Student: The target is a UPF0033 domain-containing protein from Magnetococcus, and this is its sequence: MTTQFALDHITPDHSVDASNLLCPMPILKAESAMMEVKRGGVLEVRATDRGITKDLPAWSDVNGHQFLGFKEEGNLFIGLVRKG
The starting binder is a nanobody, numbered straight along the chain shown: QVQLVESGGGLVQAGGSLRLSCAASGITSSIAFMGWYRQAPGKERELVAGIFKPGGFRYYADSVKGRFTISRDNAKNTVYLQMNSLKPEDTAVYYCAAVLRSPNLDWYWGQGTQVTVSS

Computed backbone of the complex, before any changes:
């Protein structure tokens, strides 16, 4: 898992806002946005539901993506995933 | 017209098992998510388990992990919920839900099937 400092240096190719949404919406929005990301590109997922901290890494693994880590800003979880 | 048809509900004693089925028809685009919600009297509808179509990621609510198993038959656009070790608190109307892959993320719901677990 990439450290917070290393995550701050990653510029995502796409970002999806799933704040104030509950499961399954953050993952559904991530799936839709990932269709626009090229292989090797980085998707940022912004969510407020703490469930994303378990769901996004698991979803990434099942789909062959590389979960890079989470940044936290207040109540916001910012997950970064590299498309596999 | 998209339709979701549930079956398999009923009355069962605590510790027993039930298997719910949900068949989707009238599908006009690929399915992004299929799952089961439940609603007990006086409570909000809650997501119990679901399958995300690409890759098959499966979600379970903490209250059912280890007891419920969701599975799918992609050839029939059907999902199943195997419910084992049932408890009285599992009593609820269970609703099948599907989300089609579209820019609007269109939601569809079944009519619901009653599950009653007696002590």
């Amino acid at each position: 898992m990439t450290t917070q400092f290393a995550l701050d240096h990653i510029t995502p190719d796409h970002s999806v806002d799933a704040s104030n949404l509950l499961c399954p919406m953050p993952i559904l929005k991530a799936e839709s946005a990932m269709m626009e990301v090229k292989r090797g590109g980085v998707l940022e997922v912004r969510a407020t539901d703490r469930g994303i901290t378990k769901d996004l890494p698991a979803w990434s693994d099942v789909n062959g993506h590389q979960f890079l880590g989470f940044k936290e800003e207040g109540n916001l979880f910012i997950g970064l995933v590299r498309k596999g | 017209q998209v339709q979701l048809v549930e079956s398999g509900g009923g009355l069962v004693q605590a510790g027993g098992s039930l298997r719910l089925s949900c068949a989707a028809s009238g599908i006009t685009s690929s399915i992004a998510f299929m799952g089961w919600y439940r609603q007990a009297p006086g409570k909000e509808r809650e997501l119990v388990a679901g399958i995300f179509k690409p890759g098959g990621f499966r979600y379970y609510a903490d209250s059912v992990k280890g007891r419920f198993t969701i599975s799918r038959d992609n050839a029939k656009n059907t999902v199943y919920l195997q419910m084992n070790s049932l408890k009285p608190e599992d009593t609820a109307v269970y609703y099948c839900a599907a989300v089609l892959r579209s820019p609007n993320l269109d939601w569809y719901w079944g009519q619901g099937t009653q599950v009653t677990v007696s002590s």
The structures here are computed models, and whether each edit strengthens or weakens binding is likewise a computed prediction that no experiment has confirmed. Round one is F33Y/F52W. F33, in CDR1, packs against the target's P24 and L28. F52, in CDR2, covers P24, I27, L28 and E31. Does the pair reduce binding to the target?

Tutor: Yes, the prediction is that it reduces it, so the starting design remains the working design. Y33 still reaches P24 and L28, and W52 keeps P24, I27 and L28 but loses E31. Perhaps the larger tryptophan fits less well here, or the hydroxyl on Y33 is unwelcome beside greasy side chains. With both edits made together, the blame can't be divided.

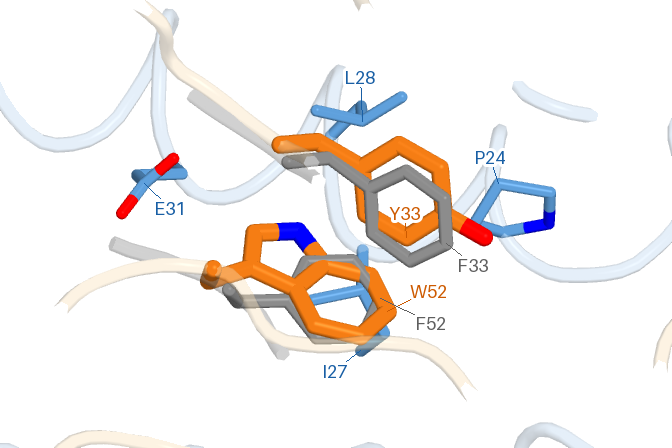
F33Y/F52W in close-up, with the old side chains in gray, the new ones in orange and the target's P24, I27, L28 and E31 in blue. Throughout, dashed lines are the polar contacts of just the one model drawn; some don't hold up in repeat predictions, and the text doesn't count them.

Student: Next is P54R/L105F, on the starting design. P54, in CDR2, only grazes the target's E31 and N63. L105, in CDR3, makes slight contact with M25, L28 and S32. After these edits, does the binder bind more or less avidly?

Tutor: More avidly, according to the prediction, so both edits carry forward. F105 now packs firmly on the target's M25 and L28, while R54 still only skims E31 and N63. The likely reason is size: a broad aromatic ring covers more of that hydrophobic patch than leucine does. A contribution from R54's positive charge near E31 can't be excluded.

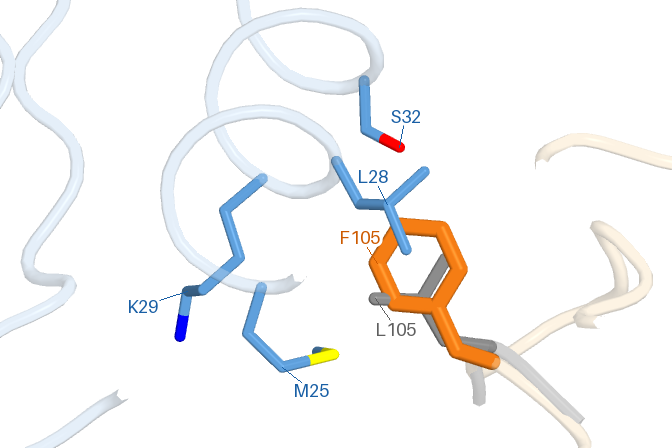
L105F in close-up, with the target's M25, L28, K29 and S32.

Student: Now F57Y/V99I. F57 is in CDR2, against the target's A58, W59 and V62. V99 is in CDR3, against L28. How does this variant bind compared with the working design?

Tutor: More tightly, by prediction, and it becomes the new working design. Y57 keeps all three of those neighbors, packs on D55 as well, and forms a hydrogen bond with it. I99 stays on L28. An inference that fits is that tyrosine keeps the ring and adds a polar group where the target offers an acid. Isoleucine's slightly larger side chain may also help, and nothing here separates the two.

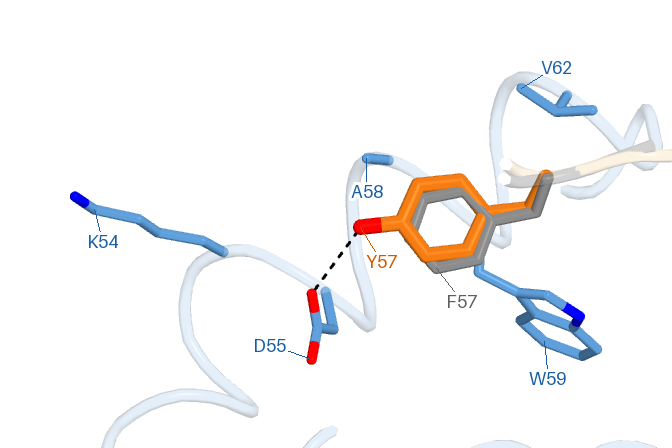
F57Y in close-up, with the target's K54, D55, A58, W59 and V62.

Student: M34R/K53S is different, because neither residue has a steady contact with the target. M34 is in CDR1 and K53 in CDR2. Would swapping them hurt how the binder sticks?

Tutor: Likely no real effect: the predicted binding is about the same, and the working design stays as it was. R34 and S53 don't settle against the target either. That probably explains the result, since side chains that make no contact have little direct say in binding.

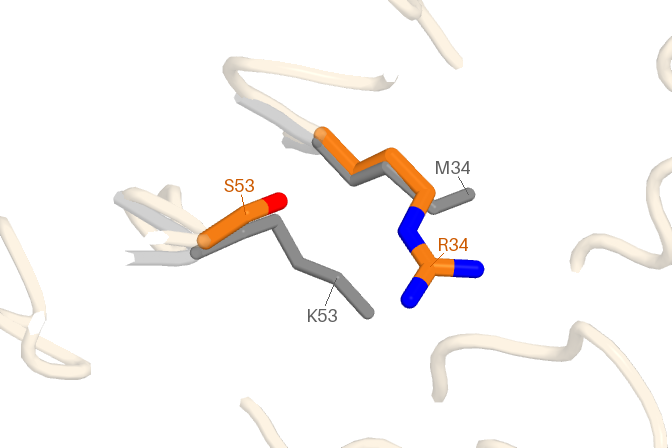
M34R/K53S in close-up, where no target residue is close enough to be drawn.

Student: Then F52Y/F105W, two aromatic-for-aromatic swaps. In the working design F52 covers P24, I27 and L28, and F105 covers M25 and L28. Is the variant a tighter or a looser binder?

Tutor: Neither, as far as the prediction can tell; affinity comes out about level, and the edits aren't carried forward. Y52 and W105 touch exactly the same target residues as the phenylalanines did. Presumably any large aromatic ring can do much of the work at these two spots, although a small gain from one edit could be hiding a small loss from the other.

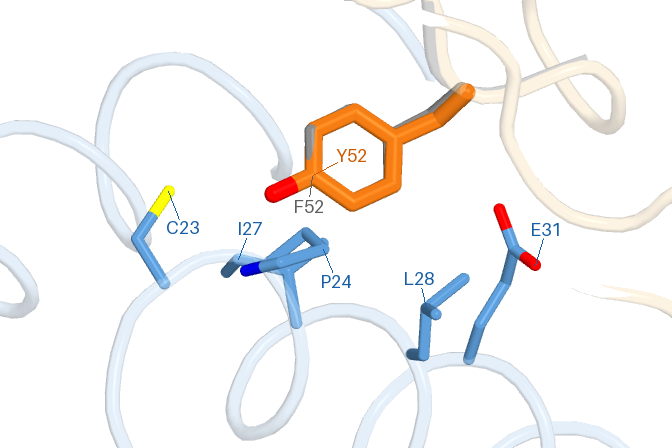
F52Y in close-up, with the target's C23, P24, I27, L28 and E31.

Student: G55N/I99L comes next. G55, in CDR2, just brushes the target's V62 and N63, and I99 sits on L28. I need something at least as good as the working design. Does this clear the bar?

Tutor: No, it is predicted to fall far short, so the working design stands. N55 does pack on V62 and N63, and L99 holds L28. Elsewhere, though, F33 loses L28, Y57 loses V62 and W107 loses M25. One reading is that a side chain at position 55 takes up room the interface needs, disturbing better contacts. I99L may share the blame.

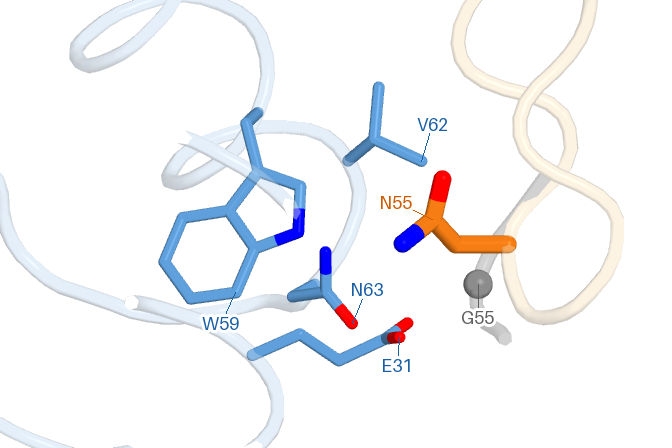
G55N in close-up, with the target's E31, W59, V62 and N63.

Student: Back to the first two positions with F33M/F52D. F33 still covers P24 and L28, and F52 covers P24, I27 and L28. Does this reduce binding to the target?

Tutor: Yes, and by a wide margin in the prediction; the working design is kept. The model can't place this variant reliably on the target, so there are no new contacts to interpret. The chemistry suggests a suspect all the same: aspartate puts a negative charge where the neighbors are mostly hydrophobic. What F33M does by itself remains unknown.

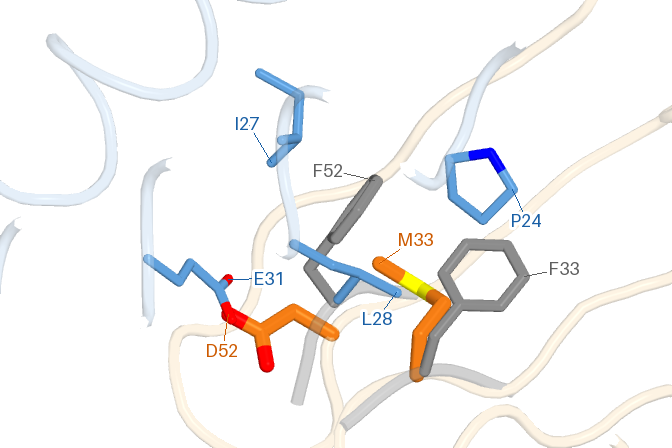
F33M/F52D laid onto the earlier design's pose, with the target's P24, I27, L28 and E31.

Student: Y59L/R101Y now. Y59, in CDR2, packs on the target's C23 and D55. R101, in CDR3, forms a salt bridge with E31 and a hydrogen bond with S32. Does the binder hold on more or less avidly afterward?

Tutor: Less avidly, the prediction says, so neither edit is kept. L59 still touches C23 but gives up D55. Y101 packs on E31 and hydrogen-bonds to it, yet the salt bridge and the link to S32 are gone. Losing a positive charge beside an acid is a plausible cost, though the change at 59 could matter too.

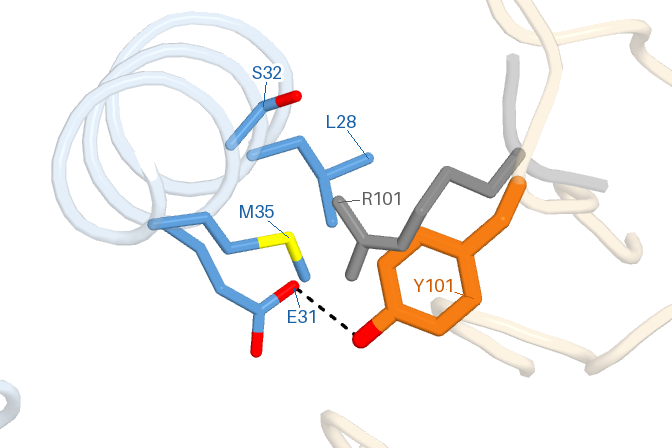
R101Y in close-up, with the target's L28, E31, S32 and M35.

Student: What about G55K/Y57F? G55 barely meets V62 and N63. Y57 has its hydrogen bond to D55 and packs on D55, A58, W59 and V62. How does the variant bind compared with the working design?

Tutor: More weakly, by prediction, and the working design is unchanged. K55 packs on N63. F57 keeps A58, W59 and V62 and picks up I27, but it no longer touches D55. Removing the hydroxyl, and the hydrogen bond with it, is a likely part of the loss. It agrees with the gain seen when F57Y went in, but G55K clouds the comparison.

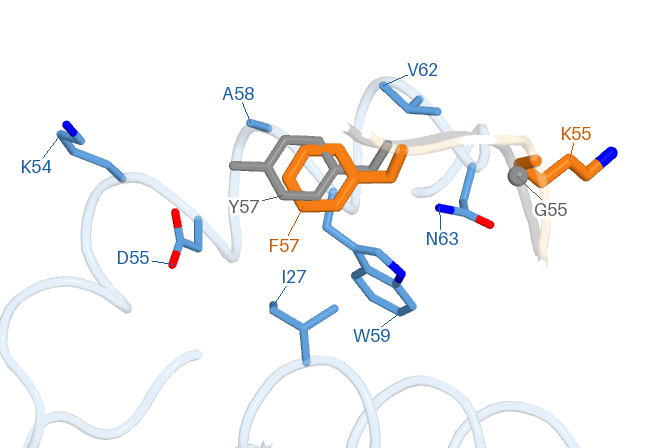
G55K/Y57F in close-up, with the target's I27, K54, D55, A58, W59, V62 and N63.

Student: R54Y/Y59N also stays in CDR2. R54 lies loosely near E31, M35 and N63, while Y59 packs on C23 and D55. Would this hurt how the binder sticks?

Tutor: Yes, it's predicted to hurt, and the working design holds its place. Y54 packs properly on E31, but N59 now only grazes C23 and D55. My inference is that asparagine, small and polar, covers this spot poorly, and that the extra contact at 54 doesn't repay the loss.

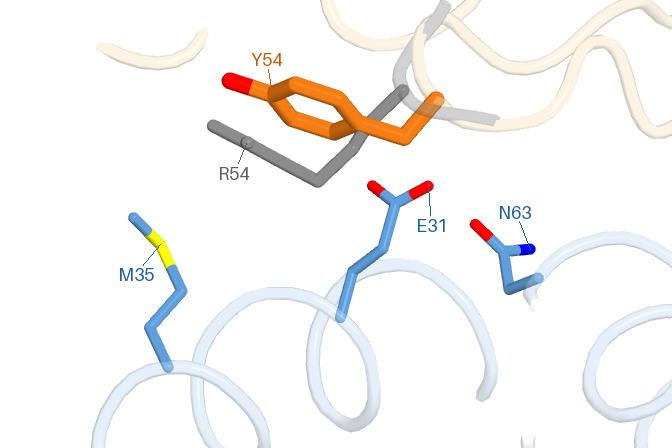
R54Y in close-up, with the target's E31, M35 and N63.

Student: F33Y and F52Y have each appeared before, with other partners. Here they come together, replacing F33 on P24 and L28 and F52 on P24, I27 and L28. Is F33Y/F52Y a tighter or a looser binder?

Tutor: Looser, and by a lot in the prediction, so the phenylalanines stay. Oddly, both tyrosines keep their predecessors' contacts. The visible losses are elsewhere: Y59 leaves D55 and W107 leaves M25. Those hardly account for so large a drop. Two added hydroxyls in a mostly hydrophobic area may be costly, and F33Y has now been present in two losing pairs.

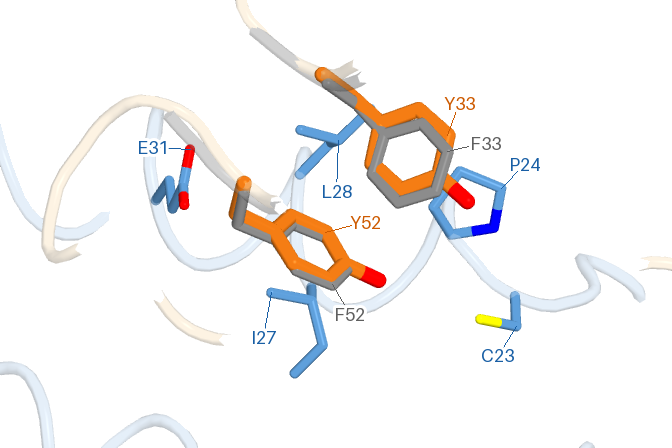
F33Y/F52Y in close-up, with the target's C23, P24, I27, L28 and E31.

Student: Next, Y57K/R101K. Y57 packs on D55, A58, W59 and V62 and hydrogen-bonds to D55. R101 pairs with E31 and S32. Does a lysine at both places give a binder at least as good as the working design?

Tutor: No, it falls far short by prediction, and the working design remains. No trustworthy placement emerges, so the new contacts are unknown. Lysine carries a positive charge, which could in principle suit D55, but it has no aromatic ring to lay against W59 and its neighbors. That may be the problem at 57; the effect of R101K can't be told apart from it.

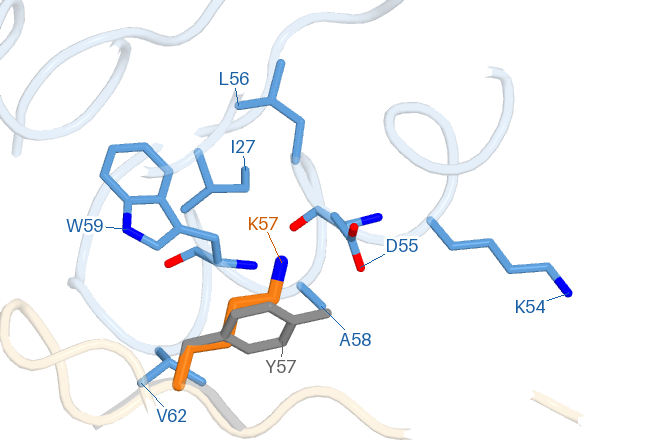
Y57K laid onto the earlier design's pose, with the target's I27, K54, D55, L56, A58, W59 and V62.

Student: F105I/W107L trades two CDR3 aromatics for aliphatic residues. F105 packs on M25 and L28, and W107 on P24 and M25. Does that reduce binding?

Tutor: Yes, the prediction has it reduced, and both aromatics stay in the working design. I105 keeps M25 but loses L28, and L107 has no steady contact at all. The simplest inference is that the smaller side chains leave part of the target's hydrophobic surface uncovered.

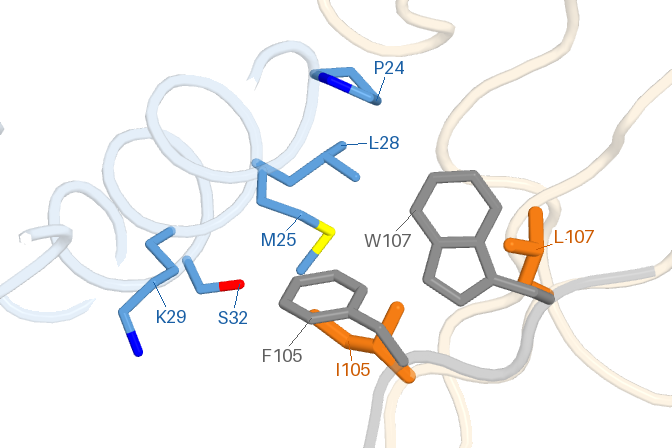
F105I/W107L in close-up, with the target's P24, M25, L28, K29 and S32.

Student: F52Y/Y57R puts an arginine near D55. F52 covers P24, I27 and L28, and Y57 has the D55 hydrogen bond and its packing on D55, A58, W59 and V62. Is the result more or less avid?

Tutor: Much less avid, in the prediction, so the working design carries on. The contacts don't explain it. R57 forms a salt bridge with D55 and packs on A58, W59 and V62, while Y52 keeps its neighbors and adds a hydrogen bond to D55. There are even gains elsewhere: A32 on L28, I99 on M25, and Y37's side chain bonding to the backbone of C23. Losing the ring at 57 may matter, but that is only a guess.

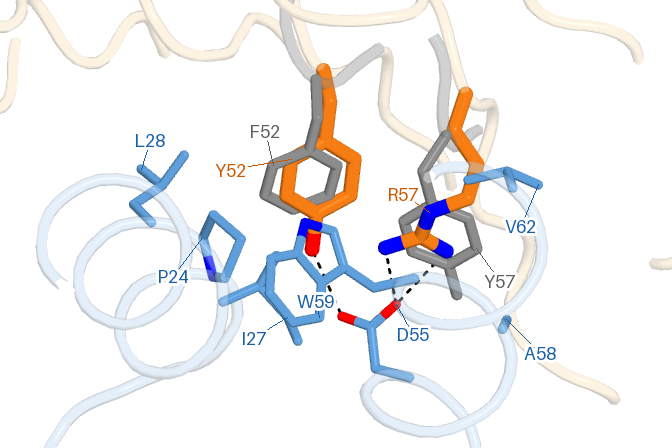
F52Y/Y57R in close-up, with the target's P24, I27, L28, D55, A58, W59 and V62.

Student: G55N returns, now with F105I. G55 scarcely touches V62 and N63, and F105 packs on M25 and L28. How does this one bind compared with the working design?

Tutor: Far more weakly, by prediction, and nothing changes in the working design. The model has no dependable placement for it, so its contacts can't be read. A side chain in place of G55 and a smaller residue in place of F105 have both been in losing pairs before, and either could be responsible.

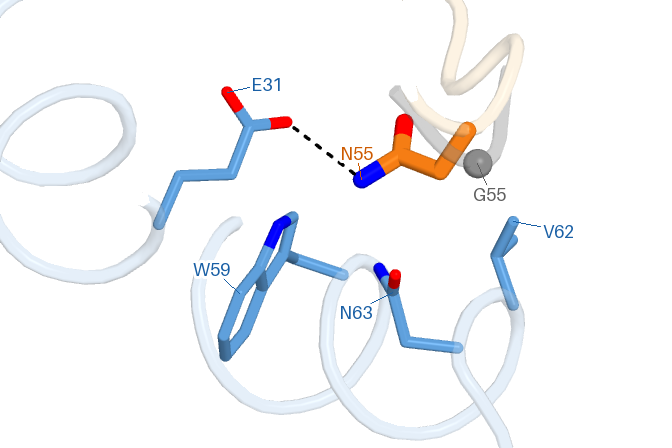
G55N in close-up, with the target's E31, W59, V62 and N63.

Student: And T28I/Y59M? T28, in CDR1, has no steady contact with the target, while Y59 packs on C23 and D55. Would this hurt how the binder sticks?

Tutor: No, it should help, according to the prediction, and both edits enter the working design. M59 gives up D55 but packs on C23 and P24. I28 still touches nothing. Around them, S102 gains a hydrogen bond to S32 and F105 reaches K29, while R101 loses both its salt bridge to E31 and its bond to S32. A flexible, greasy methionine probably suits C23 and P24, though the wider rearrangement makes it hard to say what drives the gain.

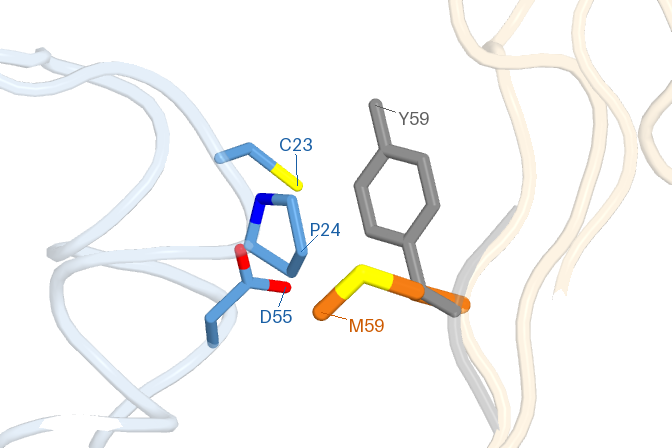
Y59M in close-up, with the target's C23, P24 and D55.

Student: So which design ends up best?

Tutor: This last one, with T28I, P54R, F57Y, Y59M, V99I and L105F. It is predicted to bind far better than the start. Its sequence: QVQLVESGGGLVQAGGSLRLSCAASGIISSIAFMGWYRQAPGKERELVAGIFKRGGYRMYADSVKGRFTISRDNAKNTVYLQMNSLKPEDTAVYYCAAILRSPNFDWYWGQGTQVTVSS

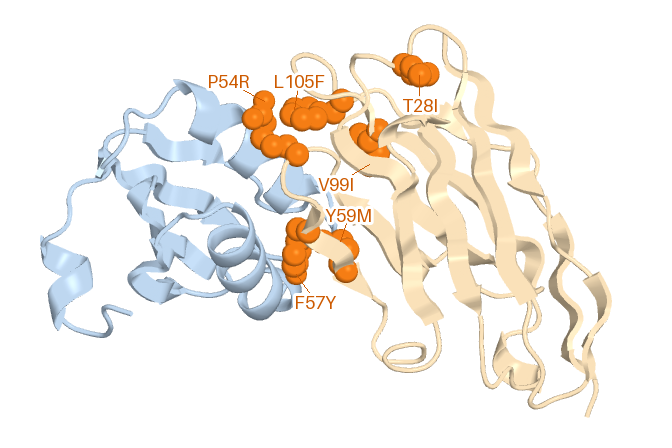
The whole final complex, with the target in pale blue, the binder in pale orange and the side chains that differ from the start as orange spheres.

Student: What does this target want from a binder, then?

Tutor: Mostly hydrophobic and aromatic cover, with polar groups in a few chosen places. The predictions favor phenylalanine at 33 and 52, over the target's P24, I27 and L28. Tyrosine at 52 held level in one pair but sat in two that lost badly, and tryptophan and aspartate there were each in losing pairs. At 105, a large aromatic should cover M25 and L28; isoleucine was in two losing pairs. W107 is best left alone, on the evidence of one paired edit.

At 57, tyrosine looks best: a ring for A58 and W59, plus a hydroxyl for D55. Phenylalanine, lysine and arginine there all came in weaker pairs, so a charge matched to D55 doesn't seem to be enough. At 59, methionine over C23 and P24 is favored, while leucine and asparagine were in losing pairs. Isoleucine at 99 suits L28.

Keep G55 as glycine, since all three pairs that gave it a side chain lost. Keep R101 too, but with less certainty: replacing it went with losses, yet the best design does without its salt bridge. Above all, avoid judging an edit by its number of contacts, because some variants that gained them were still predicted to bind worse.